# Side-chain swaps in a minibinder against a phage connector protein

The target was the phage gp6-like head-tail connector protein from Lactococcus.

Target sequence: MDLKEYKEQIKEKLEFLQEPQKPDDAAYMKHYEMVLDFVIDKVLNDVSLYTHIPIEEFPDSIFQTIVMLASNFIDSFGLINDEETNANQDIKEISEGDTKVVYADKRLRLQQSLSSSSINGNFTALLNSVRRLP

Starting minibinder: SSKKEKERLEKIDYYEIYLDLLYSIMKAIYKKNPEPSGADGNFLRELKQKVKEANEALKKLRQ

Predicted structure:
Amino acid sequence: MDLKEYKEQIKEKLEFLQEPQKPDDAAYMKHYEMVLDFVIDKVLNDVSLYTHIPIEEFPDSIFQTIVMLASNFIDSFGLINDEETNANQDIKEISEGDTKVVYADKRLRLQQSLSSSSINGNFTALLNSVRRLP
Amino acid sequence: SSKKEKERLEKIDYYEIYLDLLYSIMKAIYKKNPEPSGADGNFLRELKQKVKEANEALKKLRQ
């Protein structure tokens, strides 16, 4: 497989799943493109280590899984939408103890979902089906 | 030449943005746990090595 073309195919799908918020801002777009490139390389390496398959030998059946793992990694680290998440962080407690609307719960759940490994349980069944012995 | 100077400045800009990205990821890891271990610790070590390499590249480019 042509690795450069494979990465571009992943990036194309990832751009659709993680649309840039400021496409007219050149500095923003430099960071955005760098985030995509970094995350694609991170996920490819993580999947290669998990499956014991060299990246150049990945079966076609895991392509969509790689795209989704990359998208999930971006979300869990807030690499593209971090400011929107932070802006929703202000906590307002409804007075008199009736009901709490706690935006900190959203940020806490995002922080608790952080994973330095891009591999997660939702996709391990497919990855295990192609995994090679060490 | 003007072409070589433009290329040098673009590489400096690239590595500066790259360092910002690396540090933002490292900050998120430390915010989750001030003493990272396991997969977090392994990833953090990789990030620190990438920071070191990026700073070395910047030093050469700025000379």

Every structure and change in binding described here was computed, not measured.

1. The first variant put tyrosine in place of the binder's Lys32 and isoleucine in place of Phe43. Lys32 had hydrogen-bonded to the backbone of target Leu114, while Phe43 lay against target Phe38, Lys42, Phe73 and Ser116. Binding was expected to drop sharply relative to the starting design, which remained the current lead. No reliable pose emerged to show which swap was responsible.

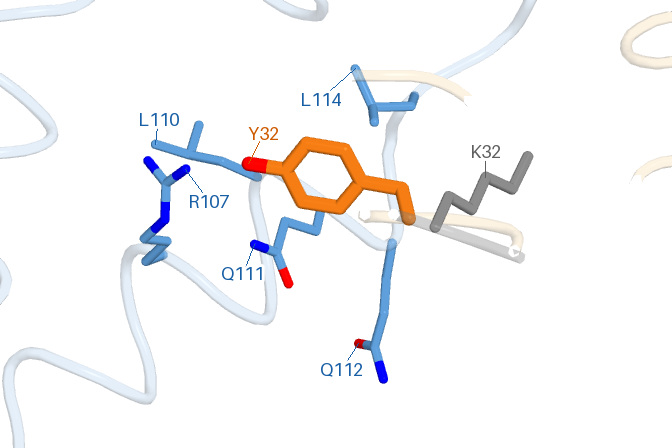
Tyrosine for Lys32, overlaid on the earlier pose near target Gln111 and Leu114, with the old side chain gray, the new one orange and target residues blue. Here and below, any dashes link polar atoms that lie close in one sampled model; a bond that most other predictions lack is treated as absent in the text.

2. Next came tyrosine in place of Ile17, which had touched target Lys30, His31 and Met34, and leucine in place of Phe43, beside target Phe38 and Phe73. The modelled complex appeared far less stable than the current lead. The binder could not be placed with confidence, and either added bulk at 17 or the lost ring at 43 might have contributed.

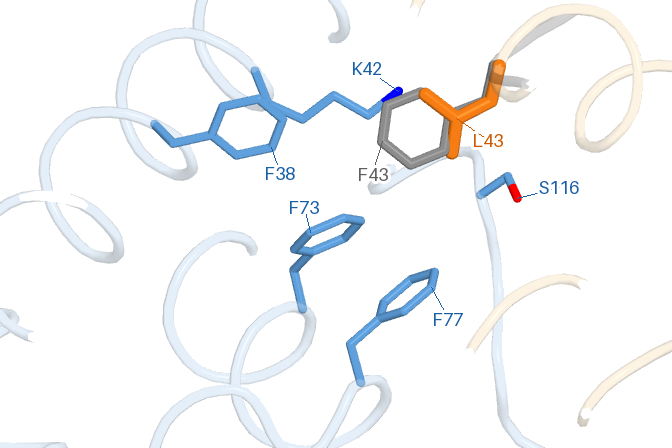
Leucine for Phe43, overlaid on the earlier pose near target Phe38, Lys42 and Phe73.

3. Tryptophan went in place of both Ile17, next to target Lys30, His31 and Met34, and Ala28, which rested on target Phe77. Predicted affinity fell steeply. There was no dependable pose, plausibly because such large rings could not fit where much smaller side chains had been.

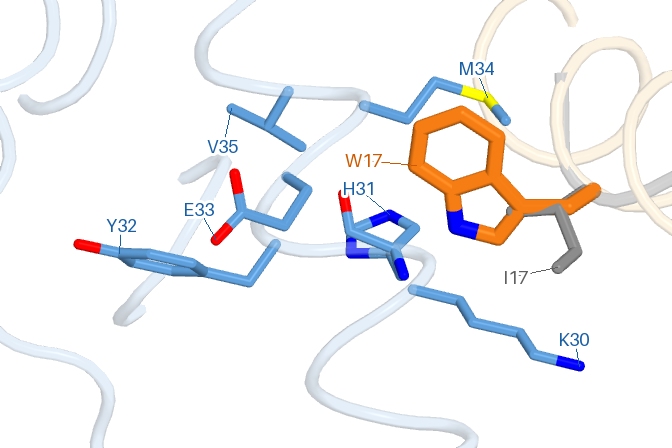
Tryptophan for Ile17, overlaid on the earlier pose near target Lys30, His31 and Met34.

4. This variant had valine in place of Ala28, against target Phe77, and glutamate in place of Asn55, which had no lasting target contact. The prediction was stronger binding, and it became the current lead. Val28 still met Phe77 and Glu55 stayed off the interface, while the binder's Lys32 lost its hold on target Leu114. Valine may have covered the aromatic ring better with little extra bulk, though an indirect effect of Glu55 was also possible.

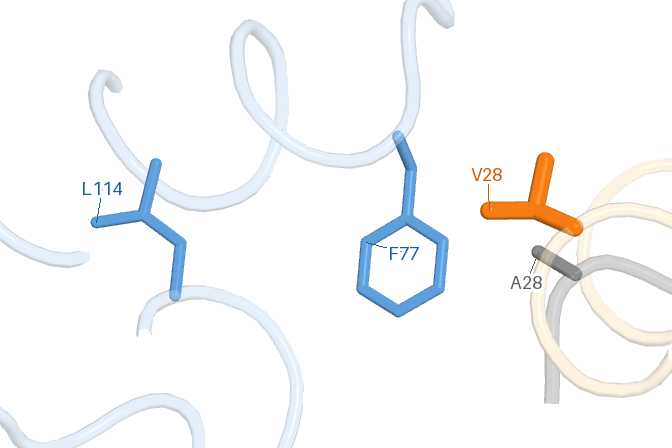
Valine for Ala28, with target Phe77 and Leu114.

5. Lysine in place of Tyr14 and phenylalanine in place of Ile17 changed neighbouring side chains that had both leaned on target Met34. Predicted recognition of the target was much poorer than in the current lead. No convincing pose was found. A charge beside the nonpolar methionine, crowding at 17, or both could have been the cause.

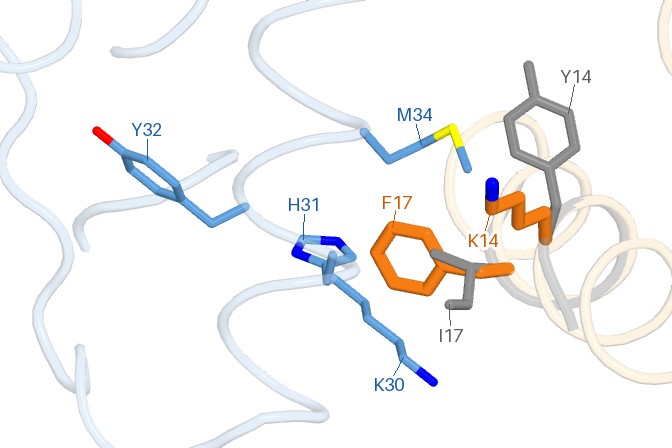
Lysine for Tyr14 and phenylalanine for Ile17, overlaid on the earlier pose near target Lys30, His31 and Met34.

6. Isoleucine went in place of Leu22, which had touched target Phe38, and glutamine in place of Ile25, which had touched target Phe38 and Phe77. Binding was expected to fall well below that of the current lead. The binder's position became uncertain. A polar amide may have been costly to bury among aromatic rings, although the altered branching at 22 could also have mattered.

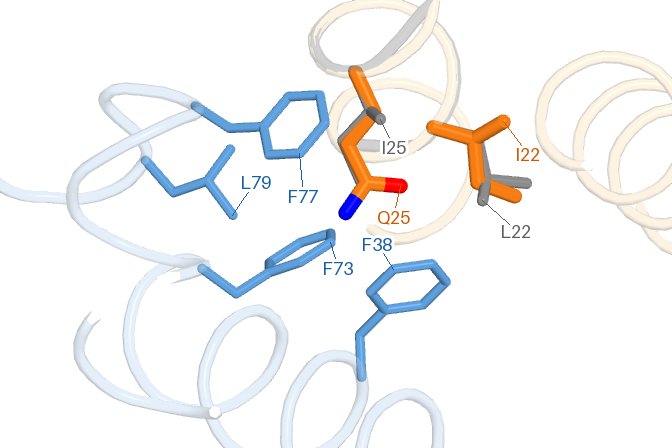
Isoleucine for Leu22 and glutamine for Ile25, overlaid on the earlier pose near target Phe38, Phe73 and Phe77.

7. Methionine in place of Tyr18 came with histidine in place of Glu46. The tyrosine had covered target Met34 and Phe38, whereas the glutamate only grazed target Lys42. The computed complex looked much less stable than the current lead. Without a trustworthy pose, the loss of a broad ring and the loss of a negative charge near lysine both remained possible explanations.

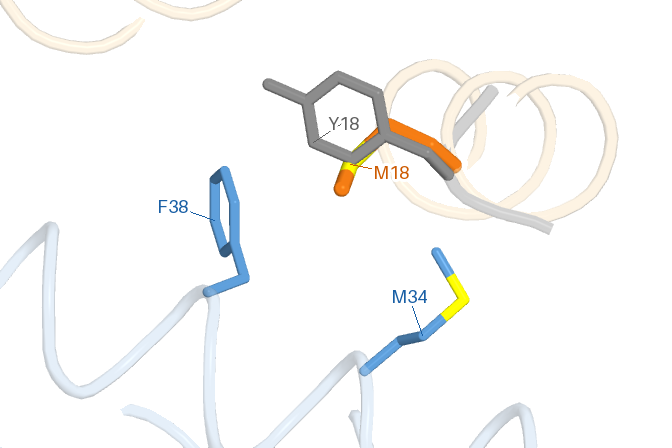
Methionine for Tyr18, with target Met34 and Phe38.

8. The next swaps were methionine in place of Ile25, against target Phe38 and Phe77, and valine in place of Ile29, which just brushed Phe77. Predicted affinity stayed about where it was, so neither was kept. Met25 additionally reached target Phe73 and Leu79, and the binder's Val29 and Phe43 settled against Phe77. This patch seemed to tolerate other nonpolar shapes, but the wider contact brought no clear benefit.

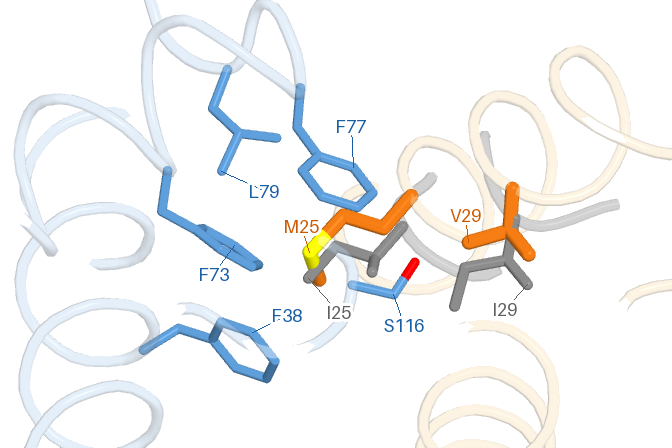
Methionine for Ile25 and valine for Ile29, with target Phe38, Phe73, Phe77 and Leu79.

9. Glutamate went in place of Asp13, which had formed a salt bridge with target Lys30, and arginine in place of Lys32, by then lying along target Leu108, Gln111 and Gln112. Modelled recognition improved, making this the current lead. Glu13 kept the salt bridge and also rested against Lys30. Arg32 hydrogen-bonded to target Ser76 and to the backbones of Ser76 and Leu114, and lay against target Phe77. Both swaps preserved charge while adding reach, and arginine offered more hydrogen-bond donors, so either could have helped.

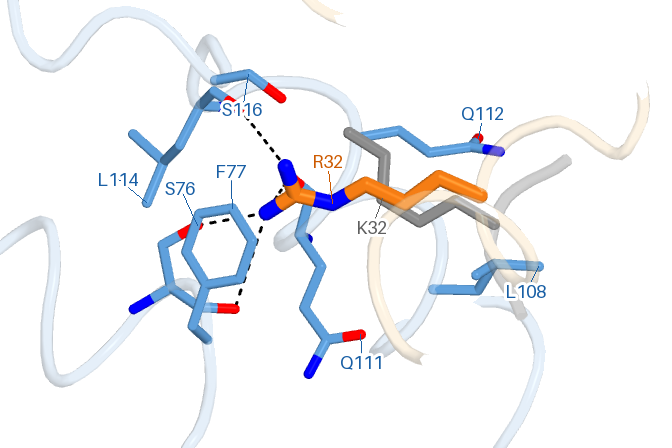
Arginine for Lys32, with target Ser76, Phe77 and Leu114.

10. Glutamate in place of Ile17 was paired with phenylalanine in place of Tyr18. Ile17 had met target Lys30, His31 and Met34, and Tyr18 had met target Met34 and Phe38. Binding was expected to decrease relative to the current lead. Phe18 kept the same partners, while Glu17 formed a salt bridge with Lys30 but left His31, and contacts elsewhere came and went. The new charge pair may not have repaid the loss of nonpolar packing.

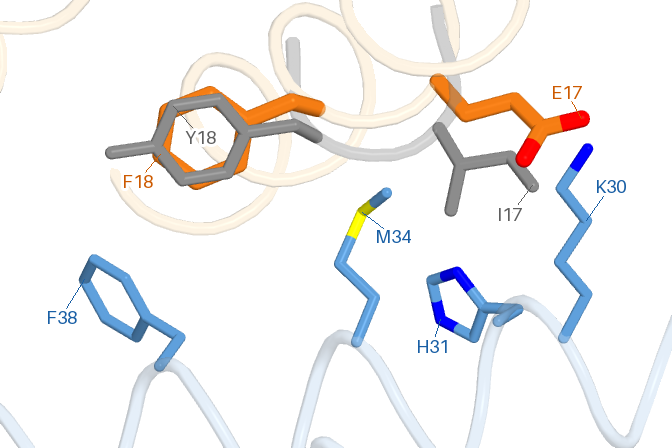
Glutamate for Ile17 and phenylalanine for Tyr18, with target Lys30, His31, Met34 and Phe38.

11. Proline went in place of Lys3, which had no regular target partner, and leucine in place of Phe43, against target Phe38, Lys42, Phe73 and Ser116. The modelled complex appeared more stable and became the current lead. Leu43 touched target Lys42, Phe73 and Phe77. The binder's Leu21 and Ile25 reached target Leu79, and its Glu46 formed a salt bridge with Lys42, though its Asp40 lost a hydrogen bond to Ser116. The smaller leucine may have let the helices seat better, but proline's share was unknown. In hindsight, Tyr17 was the likelier problem in variant 2.

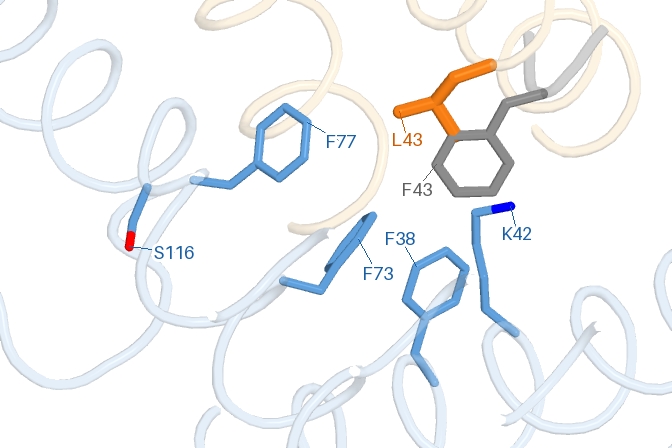
Leucine for Phe43, with target Phe38, Lys42, Phe73 and Phe77.

12. This variant put arginine in place of Glu13, the salt-bridge partner of target Lys30, and phenylalanine in place of Leu21, nestled among target Met34, Val35, Phe38 and Leu79. Computed affinity dropped far below that of the current lead. No credible pose remained. Arginine may have repelled the lysine, and the ring may have overfilled leucine's space.

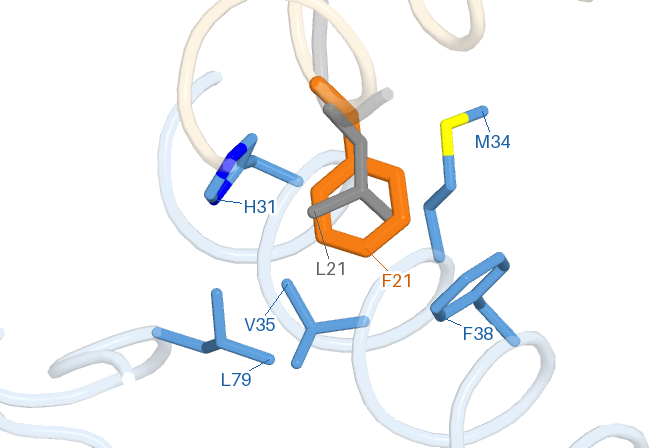
Phenylalanine for Leu21, with target Met34, Val35, Phe38 and Leu79.

13. Valine went in place of both Tyr14, on target Met34, and Ile25, among target Phe38, Phe73, Phe77 and Leu79. The pair was predicted to weaken binding greatly. The pose was unresolved, perhaps because the shorter side chains left gaps over the target's nonpolar surface.

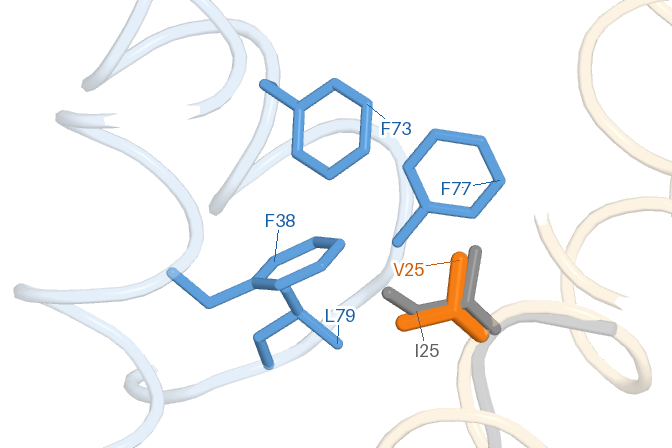
Valine for Ile25, overlaid on the earlier pose near target Phe38, Phe73, Phe77 and Leu79.

14. Glutamine in place of Val28 came with asparagine in place of Leu43. Both old residues had touched target Phe77, and Leu43 also met target Lys42 and Phe73. Predicted recognition was far poorer than in the current lead. The binder shifted: Gln28 still touched Phe77, but Asn43 traded leucine's packing for a hydrogen bond to Lys42, and the binder's Arg32 lost its bond to the backbone of target Ser76. Polar amides probably made poor partners for this aromatic patch.

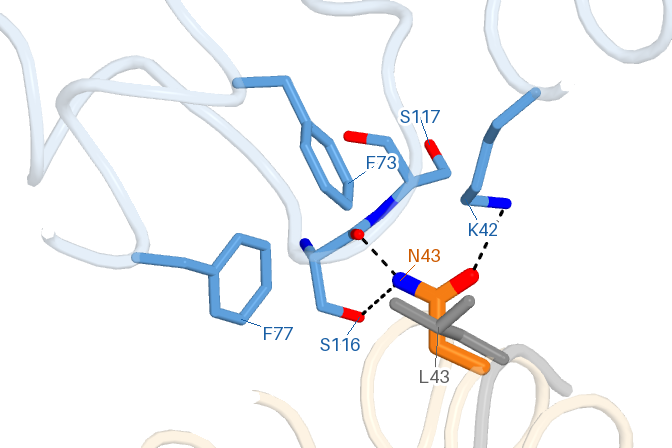
Asparagine for Leu43, with target Lys42, Phe73 and Phe77.

15. Phenylalanine went in place of both Ile17, then touching target Lys30 and Met34, and Val28, on target Phe77. Binding was expected to decrease sharply from the current lead. As with every aromatic residue tried at 17, no reliable pose emerged. That suggested limited room there, although each of those variants also carried a second swap.

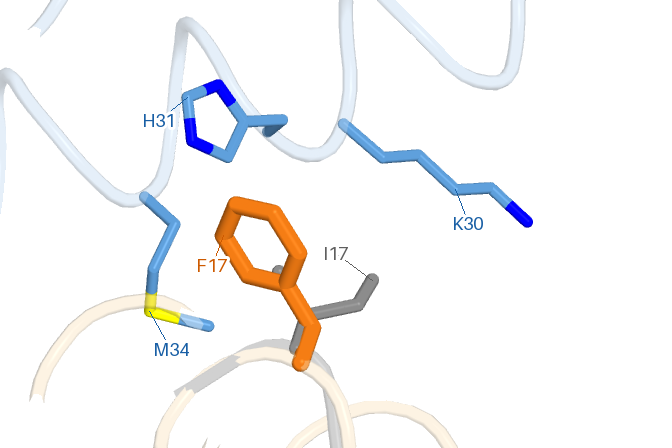
Phenylalanine for Ile17, overlaid on the earlier pose near target Lys30, His31 and Met34.

16. Next were glutamine in place of Arg32, which had bonded to target Ser76 and leaned on Phe77, and isoleucine in place of Leu43, against target Lys42, Phe73 and Phe77. The computed complex appeared far less stable than the current lead, and its arrangement was uncertain. Glutamine may have lacked arginine's reach, or isoleucine, which branches nearer the backbone, may have fitted poorly, as variant 1 also hinted.

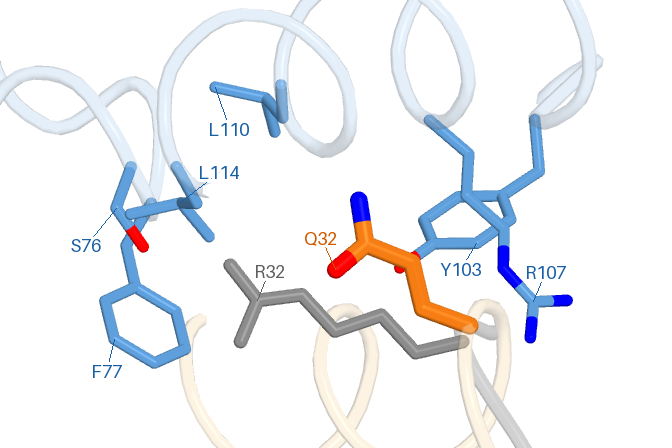
Glutamine for Arg32, overlaid on the earlier pose near target Ser76, Phe77 and Leu114.

17. Leucine went in place of the binder's Lys31, which had no lasting target contact, and phenylalanine in place of Leu43, beside target Lys42, Phe73 and Phe77. Predicted affinity fell. Leu31 only skimmed target Ala104, Phe43 touched target Phe38 instead of Phe77, and the binder's Glu46 lost its salt bridge with Lys42 while moving clear of target Asp46. This partly reversed variant 11 and supported a preference for leucine at 43, though neither comparison isolated it.

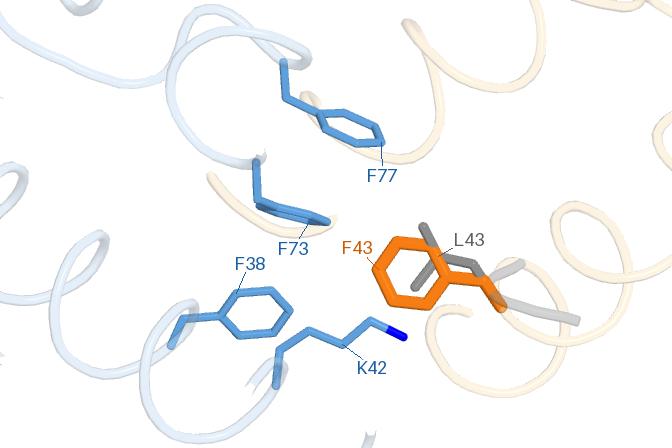
Phenylalanine for Leu43, with target Phe38, Lys42, Phe73 and Phe77.

The best design overall was variant 11, predicted to bind far better than the start and modelled with a confident interface. It carried Val28 and Glu55 from variant 4, Glu13 and Arg32 from variant 9, and its own Pro3 and Leu43.

Final sequence: SSPKEKERLEKIEYYEIYLDLLYSIMKVIYKRNPEPSGADGNLLRELKQKVKEAEEALKKLRQ

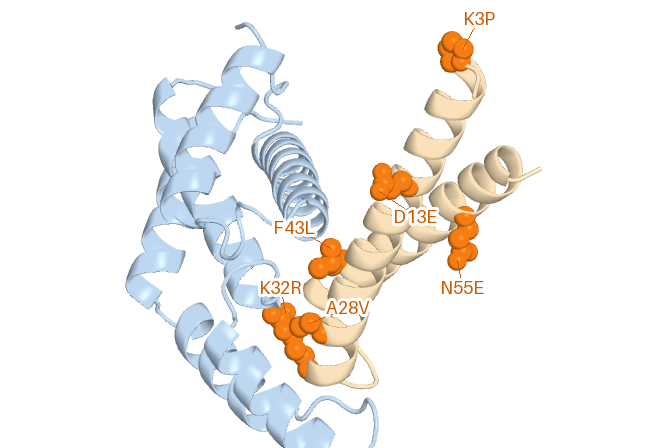
The whole final complex, with the target pale blue, the binder pale orange and side chains that differ from the start as orange spheres.

The predictions favored a binder that covered the target's Met34, Phe38, Phe73, Phe77 and Leu79 with a closely fitted, largely nonpolar face. The first helix supplied most of it: aromatic Tyr14 and Tyr18, medium-sized aliphatic Ile17, Leu21, Leu22, Ile25 and Ile29, and compact Val28. Methionine at 25 with valine at 29 was tolerated. The second helix added Leu43, along with Lys50 against target Phe38.

Around that face, they favored an acidic residue at binder position 13 for target Lys30, arginine at 32 for target Ser76 and Phe77, and glutamate at 46 for target Lys42, despite the like charge of the target's nearby Asp46.

Because the swaps came in pairs, the warnings for individual positions were inferences. The predictions went against variants with aromatic rings at binder positions 17, 21 or 28, polar side chains at 17, 25, 28 or 43, positive charges at 13 or 14, or valine at 14 and 25. A new salt bridge or hydrogen bond did not appear to make up for lost nonpolar packing.